# Side-chain replacements in an antibody Fv modelled against a DUF2293 protein

The target was a DUF2293 domain-containing protein from Hyphomicrobiales.

Target sequence: MISDKAYRLRQVRKTLKLMIPNASLYDFQKVMTIAEGSHLRHLPSPILAWRSVTTHIRHNHTQYDALLEEGYDIESAKHFVLDIMNETLELWGATKRIEVNEISEIEE

Starting Fv, numbered sequentially along each chain: VH: EVQLVESGAEVVKPGASVKMSCKASGYTFTKYAMHWIKQTPGQGLEWIGAIYPDNGETSYTQKFKVKATLTSDKSSSTAYMQLSSLTSEDSAVYFCARSLASFQGPILYWGQGTSVTVSS VL: DIVMTQSPASLTVSLGQRATISCRASKSLAGSPVNDVHWYQQRPGQPPKLLIYLTNKLHSGVPARFNGSGSGTDFTLNIHPVEEEDAATYYCQHSDSKIVTFGSGTKLEIK

Predicted complex (target, then binder):
Amino acid sequence: MISDKAYRLRQVRKTLKLMIPNASLYDFQKVMTIAEGSHLRHLPSPILAWRSVTTHIRHNHTQYDALLEEGYDIESAKHFVLDIMNETLELWGATKRIEVNEISEIEE
Amino acid sequence: EVQLVESGAEVVKPGASVKMSCKASGYTFTKYAMHWIKQTPGQGLEWIGAIYPDNGETSYTQKFKVKATLTSDKSSSTAYMQLSSLTSEDSAVYFCARSLASFQGPILYWGQGTSVTVSS
Amino acid sequence: DIVMTQSPASLTVSLGQRATISCRASKSLAGSPVNDVHWYQQRPGQPPKLLIYLTNKLHSGVPARFNGSGSGTDFTLNIHPVEEEDAATYYCQHSDSKIVTFGSGTKLEIK
Repeated sequence: MISDKAYRLRQVRKTLKLMIPNASLYDFQKVMTIAEGSHLRHLPSPILAWRSVTTHIRHNHTQYDALLEEGYDIESAKHFVLDIMNETLELWGATKRIEVNEISEIEE
Repeated sequence: EVQLVESGAEVVKPGASVKMSCKASGYTFTKYAMHWIKQTPGQGLEWIGAIYPDNGETSYTQKFKVKATLTSDKSSSTAYMQLSSLTSEDSAVYFCARSLASFQGPILYWGQGTSVTVSS
Repeated sequence: DIVMTQSPASLTVSLGQRATISCRASKSLAGSPVNDVHWYQQRPGQPPKLLIYLTNKLHSGVPARFNGSGSGTDFTLNIHPVEEEDAATYYCQHSDSKIVTFGSGTKLEIK
């Protein structure tokens, strides 16, 4: 029996394989864990996948958390790491990028 | 605690070279660019250039491309700047400073400055 | 390369009054990357200290009497009310992906 949750997570996994084809297994699994635990897991799979990818990159592949400790606000810290996040997305084979106007839409 | 500790003051003759150091601690040295900034007495700050220690890539202001050479040593978390063919115009205080990995952020951490005096 | 021009070069202000320092970019900074102008305070014998980042955002621990504003080519640092400890030199700064540029500096004196 496939629950709505299991079906949606399977769709997220399928989307991620297309979205970040060159990400390591470690990073792929971390992104899936974020998607599974998200309070936003009811979102359409492409949206949930994208938010899970960007959340993972921000906290684990940039100095975002250190910037918050250094006295920058959340929006500024997101701005300062934008280029590094997009470089990581490129390395992972993603064609989608974070745009400047998307910074205010990304939680955390 | 992030700290940048620069080498001591130098008094040198015209035409010589000087190499100064900046020892970094309290962060992952290879994750951030290291900048070098010149300040003449009573004058403003002039950006010389930066080095990214991870791969050794450098960027320089055109004025300093021949004058300055930036290097780093990952094993000692130390950045270096060498100034060549010194003249009295090179007498200044030289700061090392750490920015974000991206150049677009502000420069939060600064060394104490290295004074260089070029004297005949 | 972008040139950052500060004015005035020096400024004397009475205690408790307003100090206004201007920074002009040689071309518009609107559009890319955003209005990335930062302000620094440097007291004699000390390295510069970050005051304002991204035009108008106060860095942690900086007093609210410091205020940044501006867009495009024109940026302003205001200090109100001026305190004795504000006697220092102030610099604006911009950077693109490869080059960092400082303004020429403004020396603030308190009378």

Every structure and binding outcome described here was computed rather than measured.

## The surface around target Tyr72

The first candidate, light Val34Ile with light Lys57Leu, was predicted to be a large regression from the starting design. Val34 had only grazed target His79, whereas Lys57 had formed a salt bridge with target Asp73, which leucine cannot do. That loss may have mattered, but the candidate could not be reliably placed on the target.

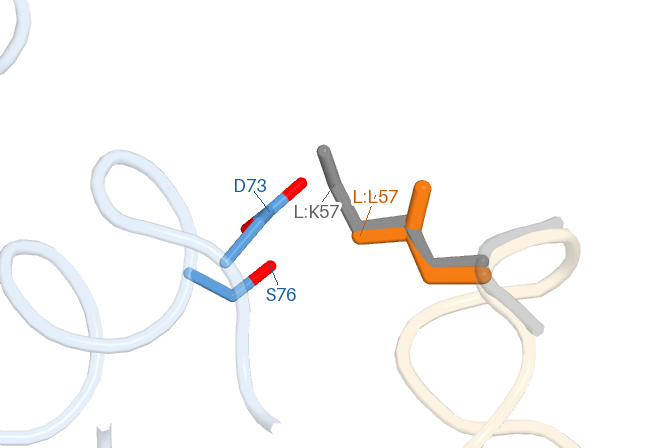
Light Lys57Leu near target Asp73 and Ser76, with the old side chain gray, the new one orange and target residues blue. Throughout, dashed lines are the polar contacts of just the one model drawn; the text follows the consensus of the predictions, so the two can differ.

Combining heavy Pro106Phe, Leu108Phe and Tyr109Asn with light His59Met made the modelled hold much looser. The original residues had collectively touched target Glu70, Gly71, Tyr72 and Phe80, with Tyr109 and His59 hydrogen-bonding to Glu70. No dependable complex emerged, leaving crowding by the new rings and lost hydrogen bonds as possible causes.

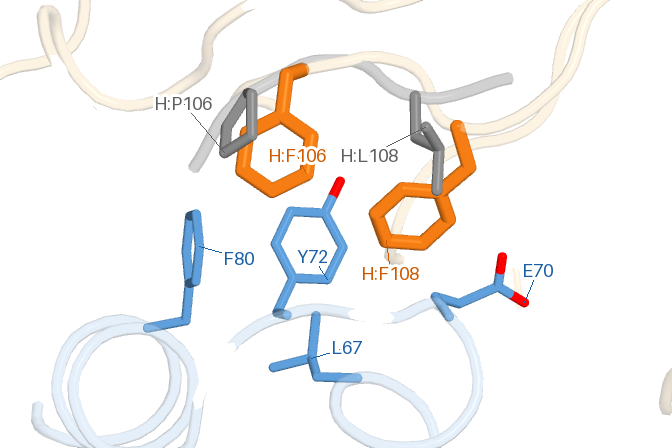
Heavy Leu108Phe and Pro106Phe with target Leu67, Glu70, Tyr72 and Phe80.

A candidate carrying light His59Tyr roughly matched the working design, still the starting Fv, in predicted binding. Tyrosine stayed against target Tyr72 but gave up histidine's contact with target Gly71 and its hydrogen bond to the target Glu70 backbone. Light Pro33 meanwhile reached target Val100. The hydrogen bond seemed dispensable, but the replacement was not kept.

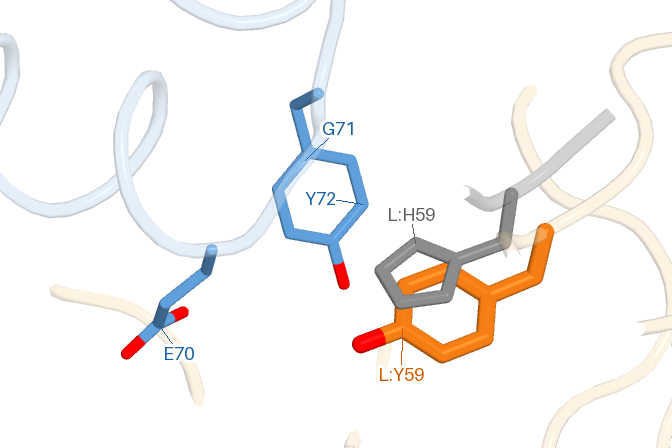
Light His59Tyr beside target Glu70, Gly71 and Tyr72.

With heavy Ala101Leu and light Tyr53Met, Leu54His and Lys57Pro, engagement was expected to be severely impaired. Ala101 had touched target Ile84, Tyr53 and Leu54 had shared target Ser76 and Phe80, and Lys57 had paired with target Asp73. The new binding arrangement was uncertain, and no single replacement could be blamed.

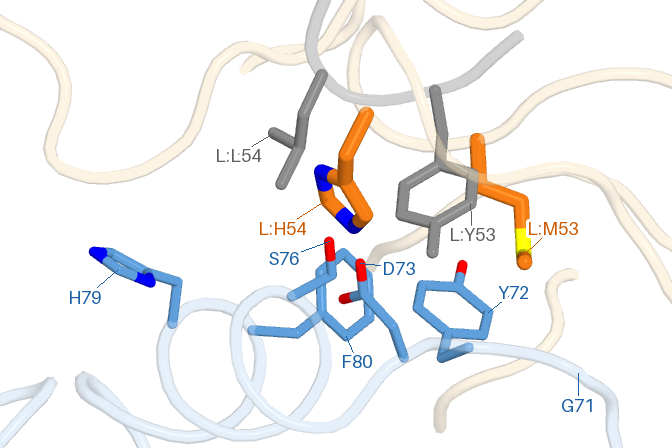
Light Tyr53Met and Leu54His with target Tyr72, Asp73, Ser76, His79 and Phe80.

Light Tyr53Trp with light His59Asn was also computed to be a large regression. Tyr53, a framework residue, had lain against target Tyr72, Ser76 and Phe80, and His59 had also touched target Tyr72. Tryptophan may have been too bulky for this site, although no trustworthy placement was obtained to show it.

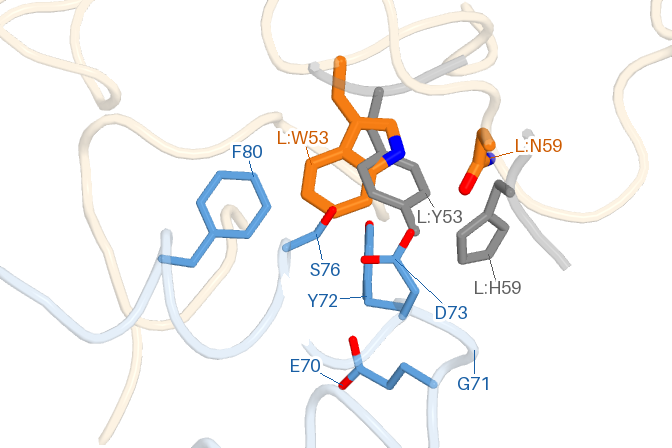
Light Tyr53Trp and His59Asn with target Glu70, Tyr72, Ser76 and Phe80.

Heavy Gln104Glu with light Gly31Lys, Tyr53Phe and His59Gln tightened the predicted hold, and this candidate became the working design. Gln104 had only brushed target Phe80 and Asp83. Glutamate settled against both and hydrogen-bonded to the Asp83 backbone, despite their like charges. Phe53 kept target Tyr72 and Phe80 while dropping tyrosine's hydrogen bond to the target Asp73 backbone. Gln59 hydrogen-bonded to target Tyr72, and Lys31 made only faint contact with target Val100.

Elsewhere, heavy Leu100 gained target Tyr72 and heavy Ala101 gained target Phe80, while heavy Arg98 lost its salt bridge with target Glu70. The interface appeared to shift away from Glu70, but the gain could not be assigned to one replacement.

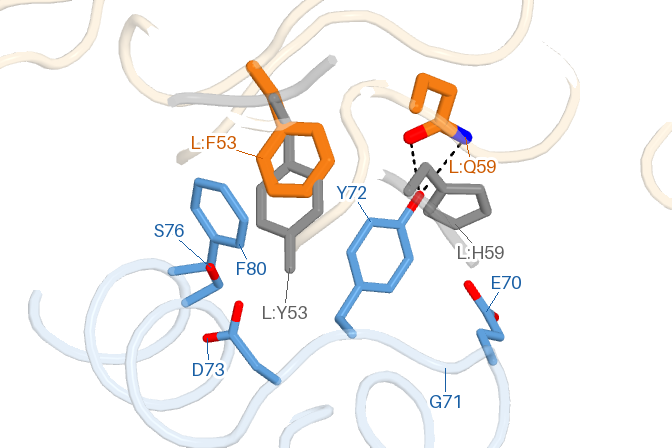
Light Tyr53Phe and His59Gln with target Glu70, Tyr72, Asp73, Ser76 and Phe80.

The candidate bearing light Thr55Ala outperformed the working design in predicted binding and replaced it. Neither residue touched the target consistently, so contacts did not explain the gain. The smaller side chain may have helped the loop position neighbouring light Phe53 and Leu54.

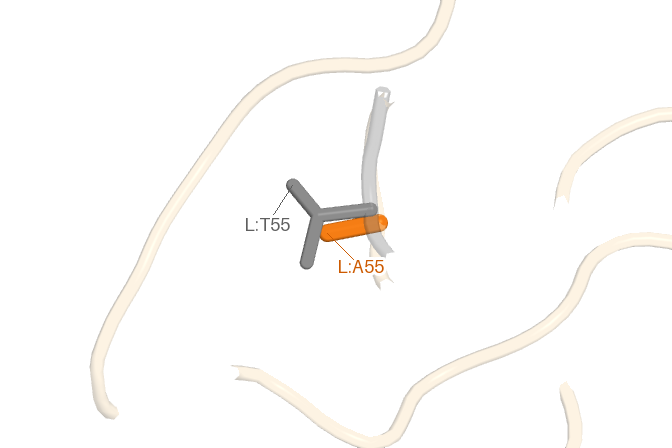
Light Thr55Ala, with no target residue near enough to be drawn.

## CDR-H3 and the target helix around Phe80

When the binder took on heavy Glu104Pro, its modelled engagement was impaired. Proline scarcely reached target Asp83, lacking glutamate's backbone hydrogen bond and its packing against target Phe80. Heavy Phe103 also left target Ile84 and Glu87, and light Lys98 lost its salt bridge with that glutamate. Glu104 thus seemed to support neighbouring contacts as well as its own.

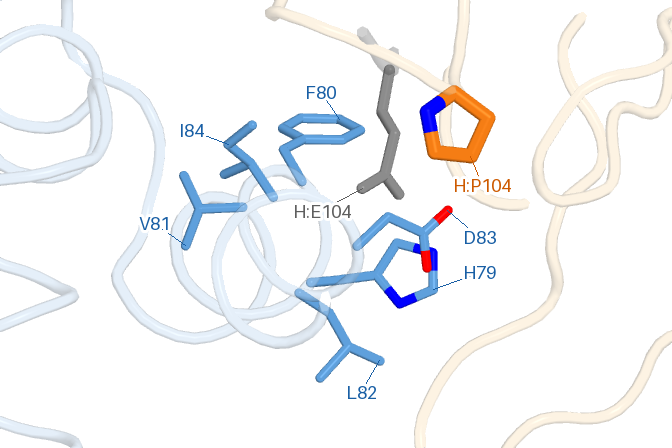
Heavy Glu104Pro with target Phe80, Val81, Leu82, Asp83 and Ile84.

Heavy Pro106Leu with light Val34Phe brought essentially no predicted change and was not adopted. Leucine touched target Phe80 as proline had, while Phe34 added target Glu75 to valine's contact with target His79. Heavy Lys31 and Ser102 gained hydrogen bonds to target Gln63, but heavy Tyr32 lost its own, and heavy Glu104 lost its bond to the target Asp83 backbone. Gains and losses may have cancelled.

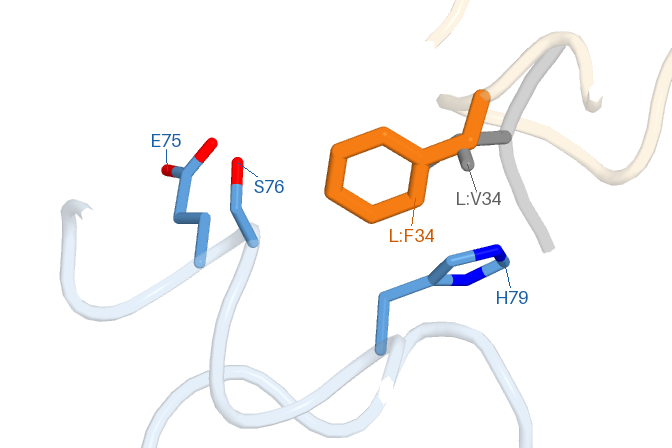
Light Val34Phe beside target Glu75, Ser76 and His79.

Heavy Glu104Leu with heavy Pro106Thr loosened the computed hold. Leu104 retained only a backbone hydrogen bond with target Asp83, Thr106 largely withdrew from target Phe80, and light Lys98 lost its salt bridge with target Glu87. Removing the like charge beside Asp83 brought no net benefit in this pair, perhaps because packing was lost with it.

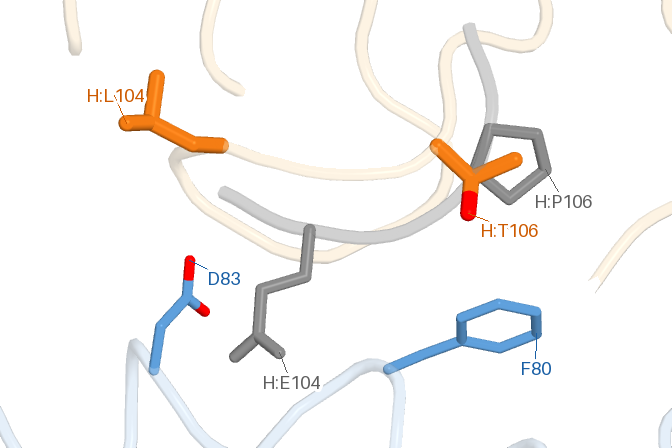
Heavy Glu104Leu and Pro106Thr with target Phe80 and Asp83, the old binder laid onto the new pose.

## The loops facing target His79 and Phe80

A candidate with heavy Tyr52Phe and Leu108Thr plus light Phe53Tyr and Leu54Pro fell far short of the working design in predicted binding. Both heavy positions had been marginal contacts, and Tyr53 regained target Ser76. Pro54 kept target Phe80 and made a backbone hydrogen bond with Ser76, but lost leucine's packing against target Ser76 and His79. The shorter, rigid residue was a plausible cause, though it was not tested alone.

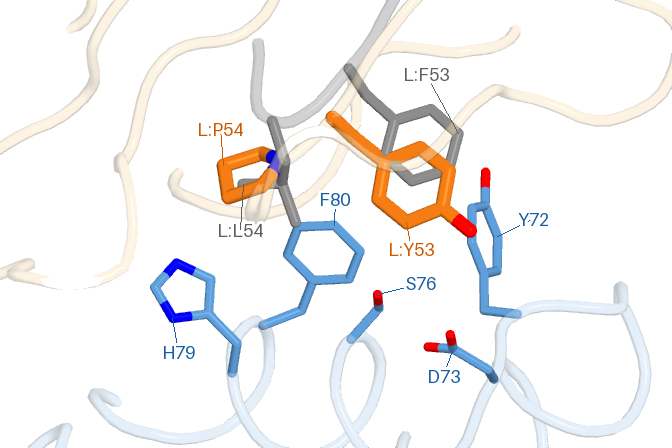
Light Phe53Tyr and Leu54Pro with target Tyr72, Ser76, His79 and Phe80.

With heavy Ile107Pro and light Val34Phe, engagement was predicted to be enhanced, and both were carried forward. Phe34 again covered target Glu75 as well as His79, and light His38 gained target Phe80, while light Lys57 lost its bonds to target Glu75 and Ser76. Position 107 made no lasting contact before or after, so proline may have acted by shaping CDR-H3. Val34Phe had given no net gain alongside heavy Pro106Leu, suggesting that the accompanying replacement mattered.

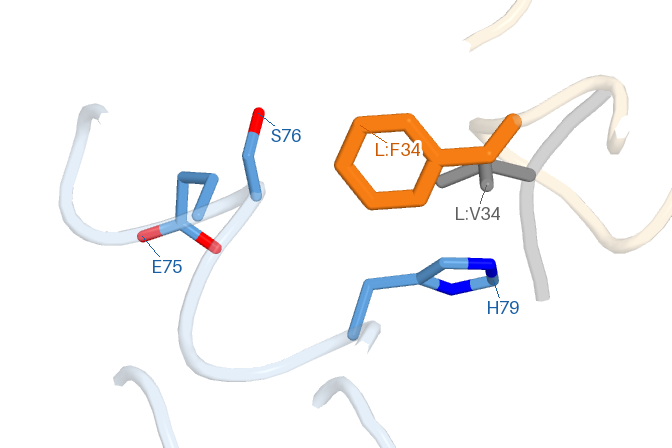
Light Val34Phe with target Glu75, Ser76 and His79.

Heavy Tyr32Phe, Phe103Tyr and Glu104Asp with light Lys98Arg amounted to a predicted regression. In the working design, Glu104 hydrogen-bonded to the backbone of target Val81, Leu82 and Asp83. The shorter aspartate lost those bonds yet stayed near the negative charge of Asp83, so reach probably mattered. Phe32 lost the hydrogen bond to target Gln63, Tyr103 left target Asp83, and Arg98 did not keep the salt bridge with target Glu87. Any of these could have contributed.

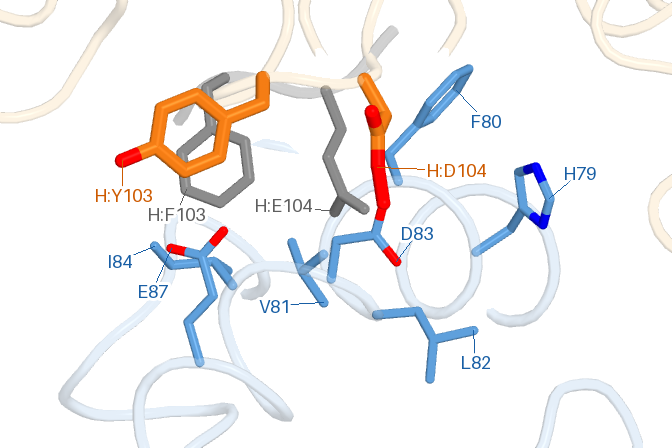
Heavy Glu104Asp and Phe103Tyr with target Phe80, Val81, Leu82, Asp83, Ile84 and Glu87.

Heavy Tyr32Phe, Leu100Phe and Phe103Tyr with light Leu54Asp left the modelled hold far looser. Leu100 had fitted against target Leu67, Tyr72 and Phe80, and Leu54 against target Ser76, His79 and Phe80. Extra bulk at the former and a charge at the latter could each have disturbed this largely nonpolar patch, but the complex was too uncertain to interpret.

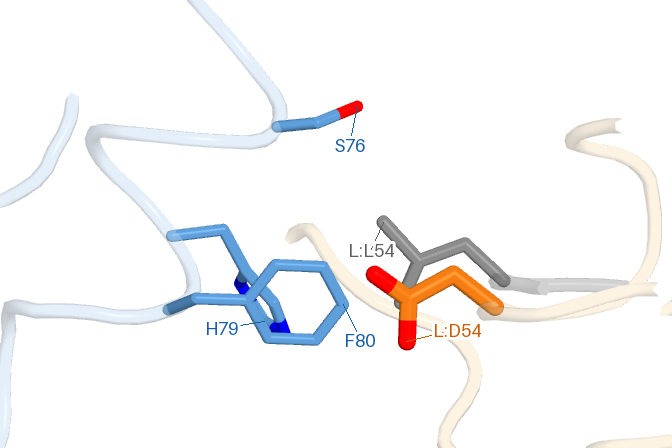
Light Leu54Asp with target Ser76, His79 and Phe80, the variant laid onto the earlier design's pose.

Carrying light Phe53Lys alone, the binder greatly underperformed the working design in predicted binding. Phenylalanine had rested against the rings of target Tyr72 and Phe80, and with lysine no convincing arrangement was found. A flexible, charged side chain was probably a poor substitute on this aromatic surface.

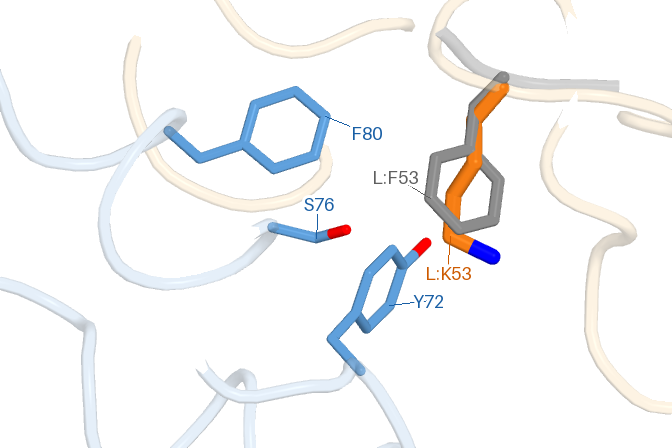
Light Phe53Lys beside target Tyr72, Ser76 and Phe80.

Once the binder took on heavy Ser102Ala and light Leu54Phe, engagement was expected to be strongly impaired. Ala102 kept target Ile84 and added a backbone hydrogen bond with target Gln63, while Phe54 touched the same residues as leucine. Light His38 lost target Phe80, perhaps through crowding by the larger ring, but the contacts explained little of so large a decline.

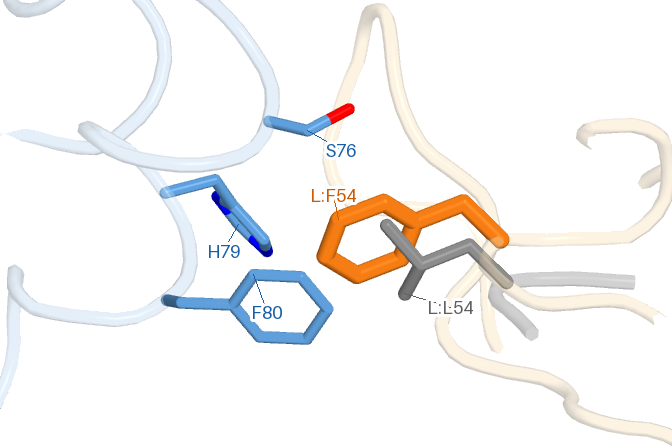
Light Leu54Phe with target Ser76, His79 and Phe80.

Light Phe34Gly was a large computed regression. Glycine left no side chain to cover target Glu75 and His79, and a regained hydrogen bond from light Lys57 to target Ser76 did not compensate. The ring's packing appeared important, although glycine could also have made the loop more mobile.

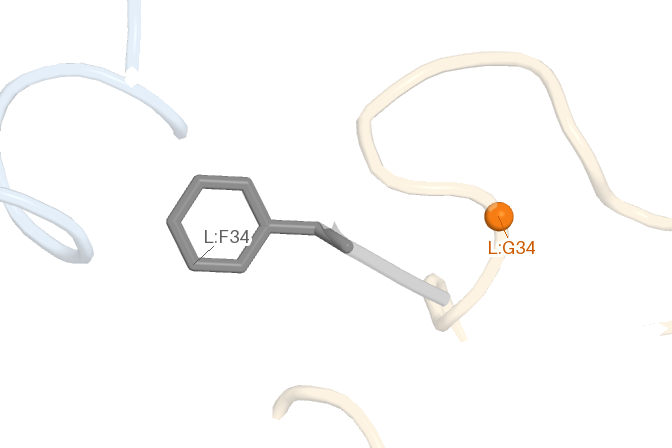
Light Phe34Gly, the old binder laid onto the new pose, with no target residue near enough to be drawn.

Heavy Tyr32Leu with heavy Pro106Arg made the predicted hold much looser. Leu32 still touched target Gln63 but could not supply tyrosine's hydrogen bond. Arg106 remained against target Phe80, placing a charged, flexible residue where proline had been. Light Ser97 gained target Asp83, but heavy Glu104 lost its packing there and light His38 left target Phe80, suggesting a wider disturbance.

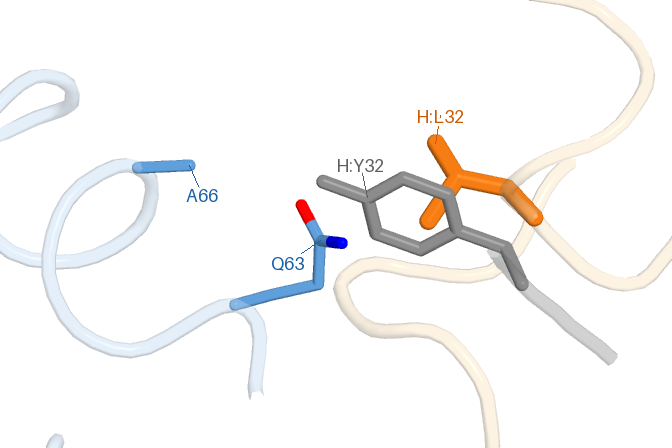
Heavy Tyr32Leu with target Gln63 and Ala66.

## The interface as a whole

The best design carried heavy Gln104Glu and Ile107Pro with light Gly31Lys, Val34Phe, Tyr53Phe, Thr55Ala and His59Gln. It was predicted to bind far better than the starting Fv, and its interface was modelled with confidence.

Final sequence: VH: EVQLVESGAEVVKPGASVKMSCKASGYTFTKYAMHWIKQTPGQGLEWIGAIYPDNGETSYTQKFKVKATLTSDKSSSTAYMQLSSLTSEDSAVYFCARSLASFEGPPLYWGQGTSVTVSS VL: DIVMTQSPASLTVSLGQRATISCRASKSLAKSPFNDVHWYQQRPGQPPKLLIFLANKLQSGVPARFNGSGSGTDFTLNIHPVEEEDAATYYCQHSDSKIVTFGSGTKLEIK

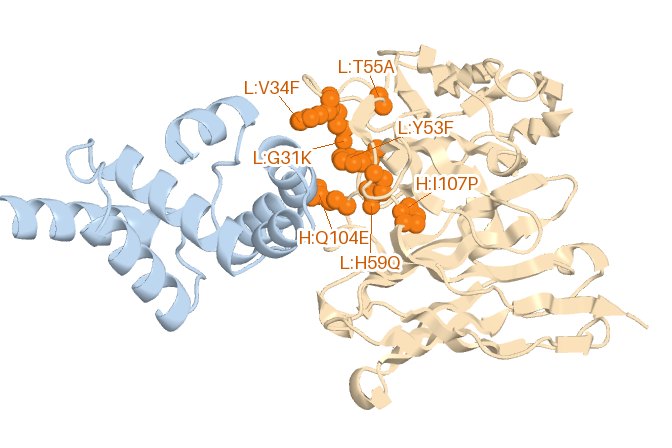
The final complex, with the target pale blue, the binder pale orange and side chains that differ from the start as orange spheres.

The predictions favored close, nonpolar cover of target Tyr72, His79 and Phe80. Phenylalanine at light 53 and leucines at light 54 and heavy 100 formed the centre, flanked by phenylalanine at light 34 and by alanine and proline at heavy 101 and 106. Heavy Phe103 extended the packing to target Ile84 and Glu87.

Around this patch, the favored design used a glutamate at heavy 104, long enough to reach the target backbone from Val81 to Asp83. Lysines at light 57 and 98 paired with target Asp73 and Glu87. Heavy Tyr32, light Asp36 and light Gln59 hydrogen-bonded to target Gln63, His79 and Tyr72, respectively. Light Ala55, and possibly heavy Pro107, helped without touching the target.

The clearest replacements to avoid, each disfavored on its own, were lysine at light 53, glycine at light 34 and proline at heavy 104. The predictions also went against replacing light Leu54, enlarging the central residues and shortening heavy Glu104, although that evidence came only from combined replacements.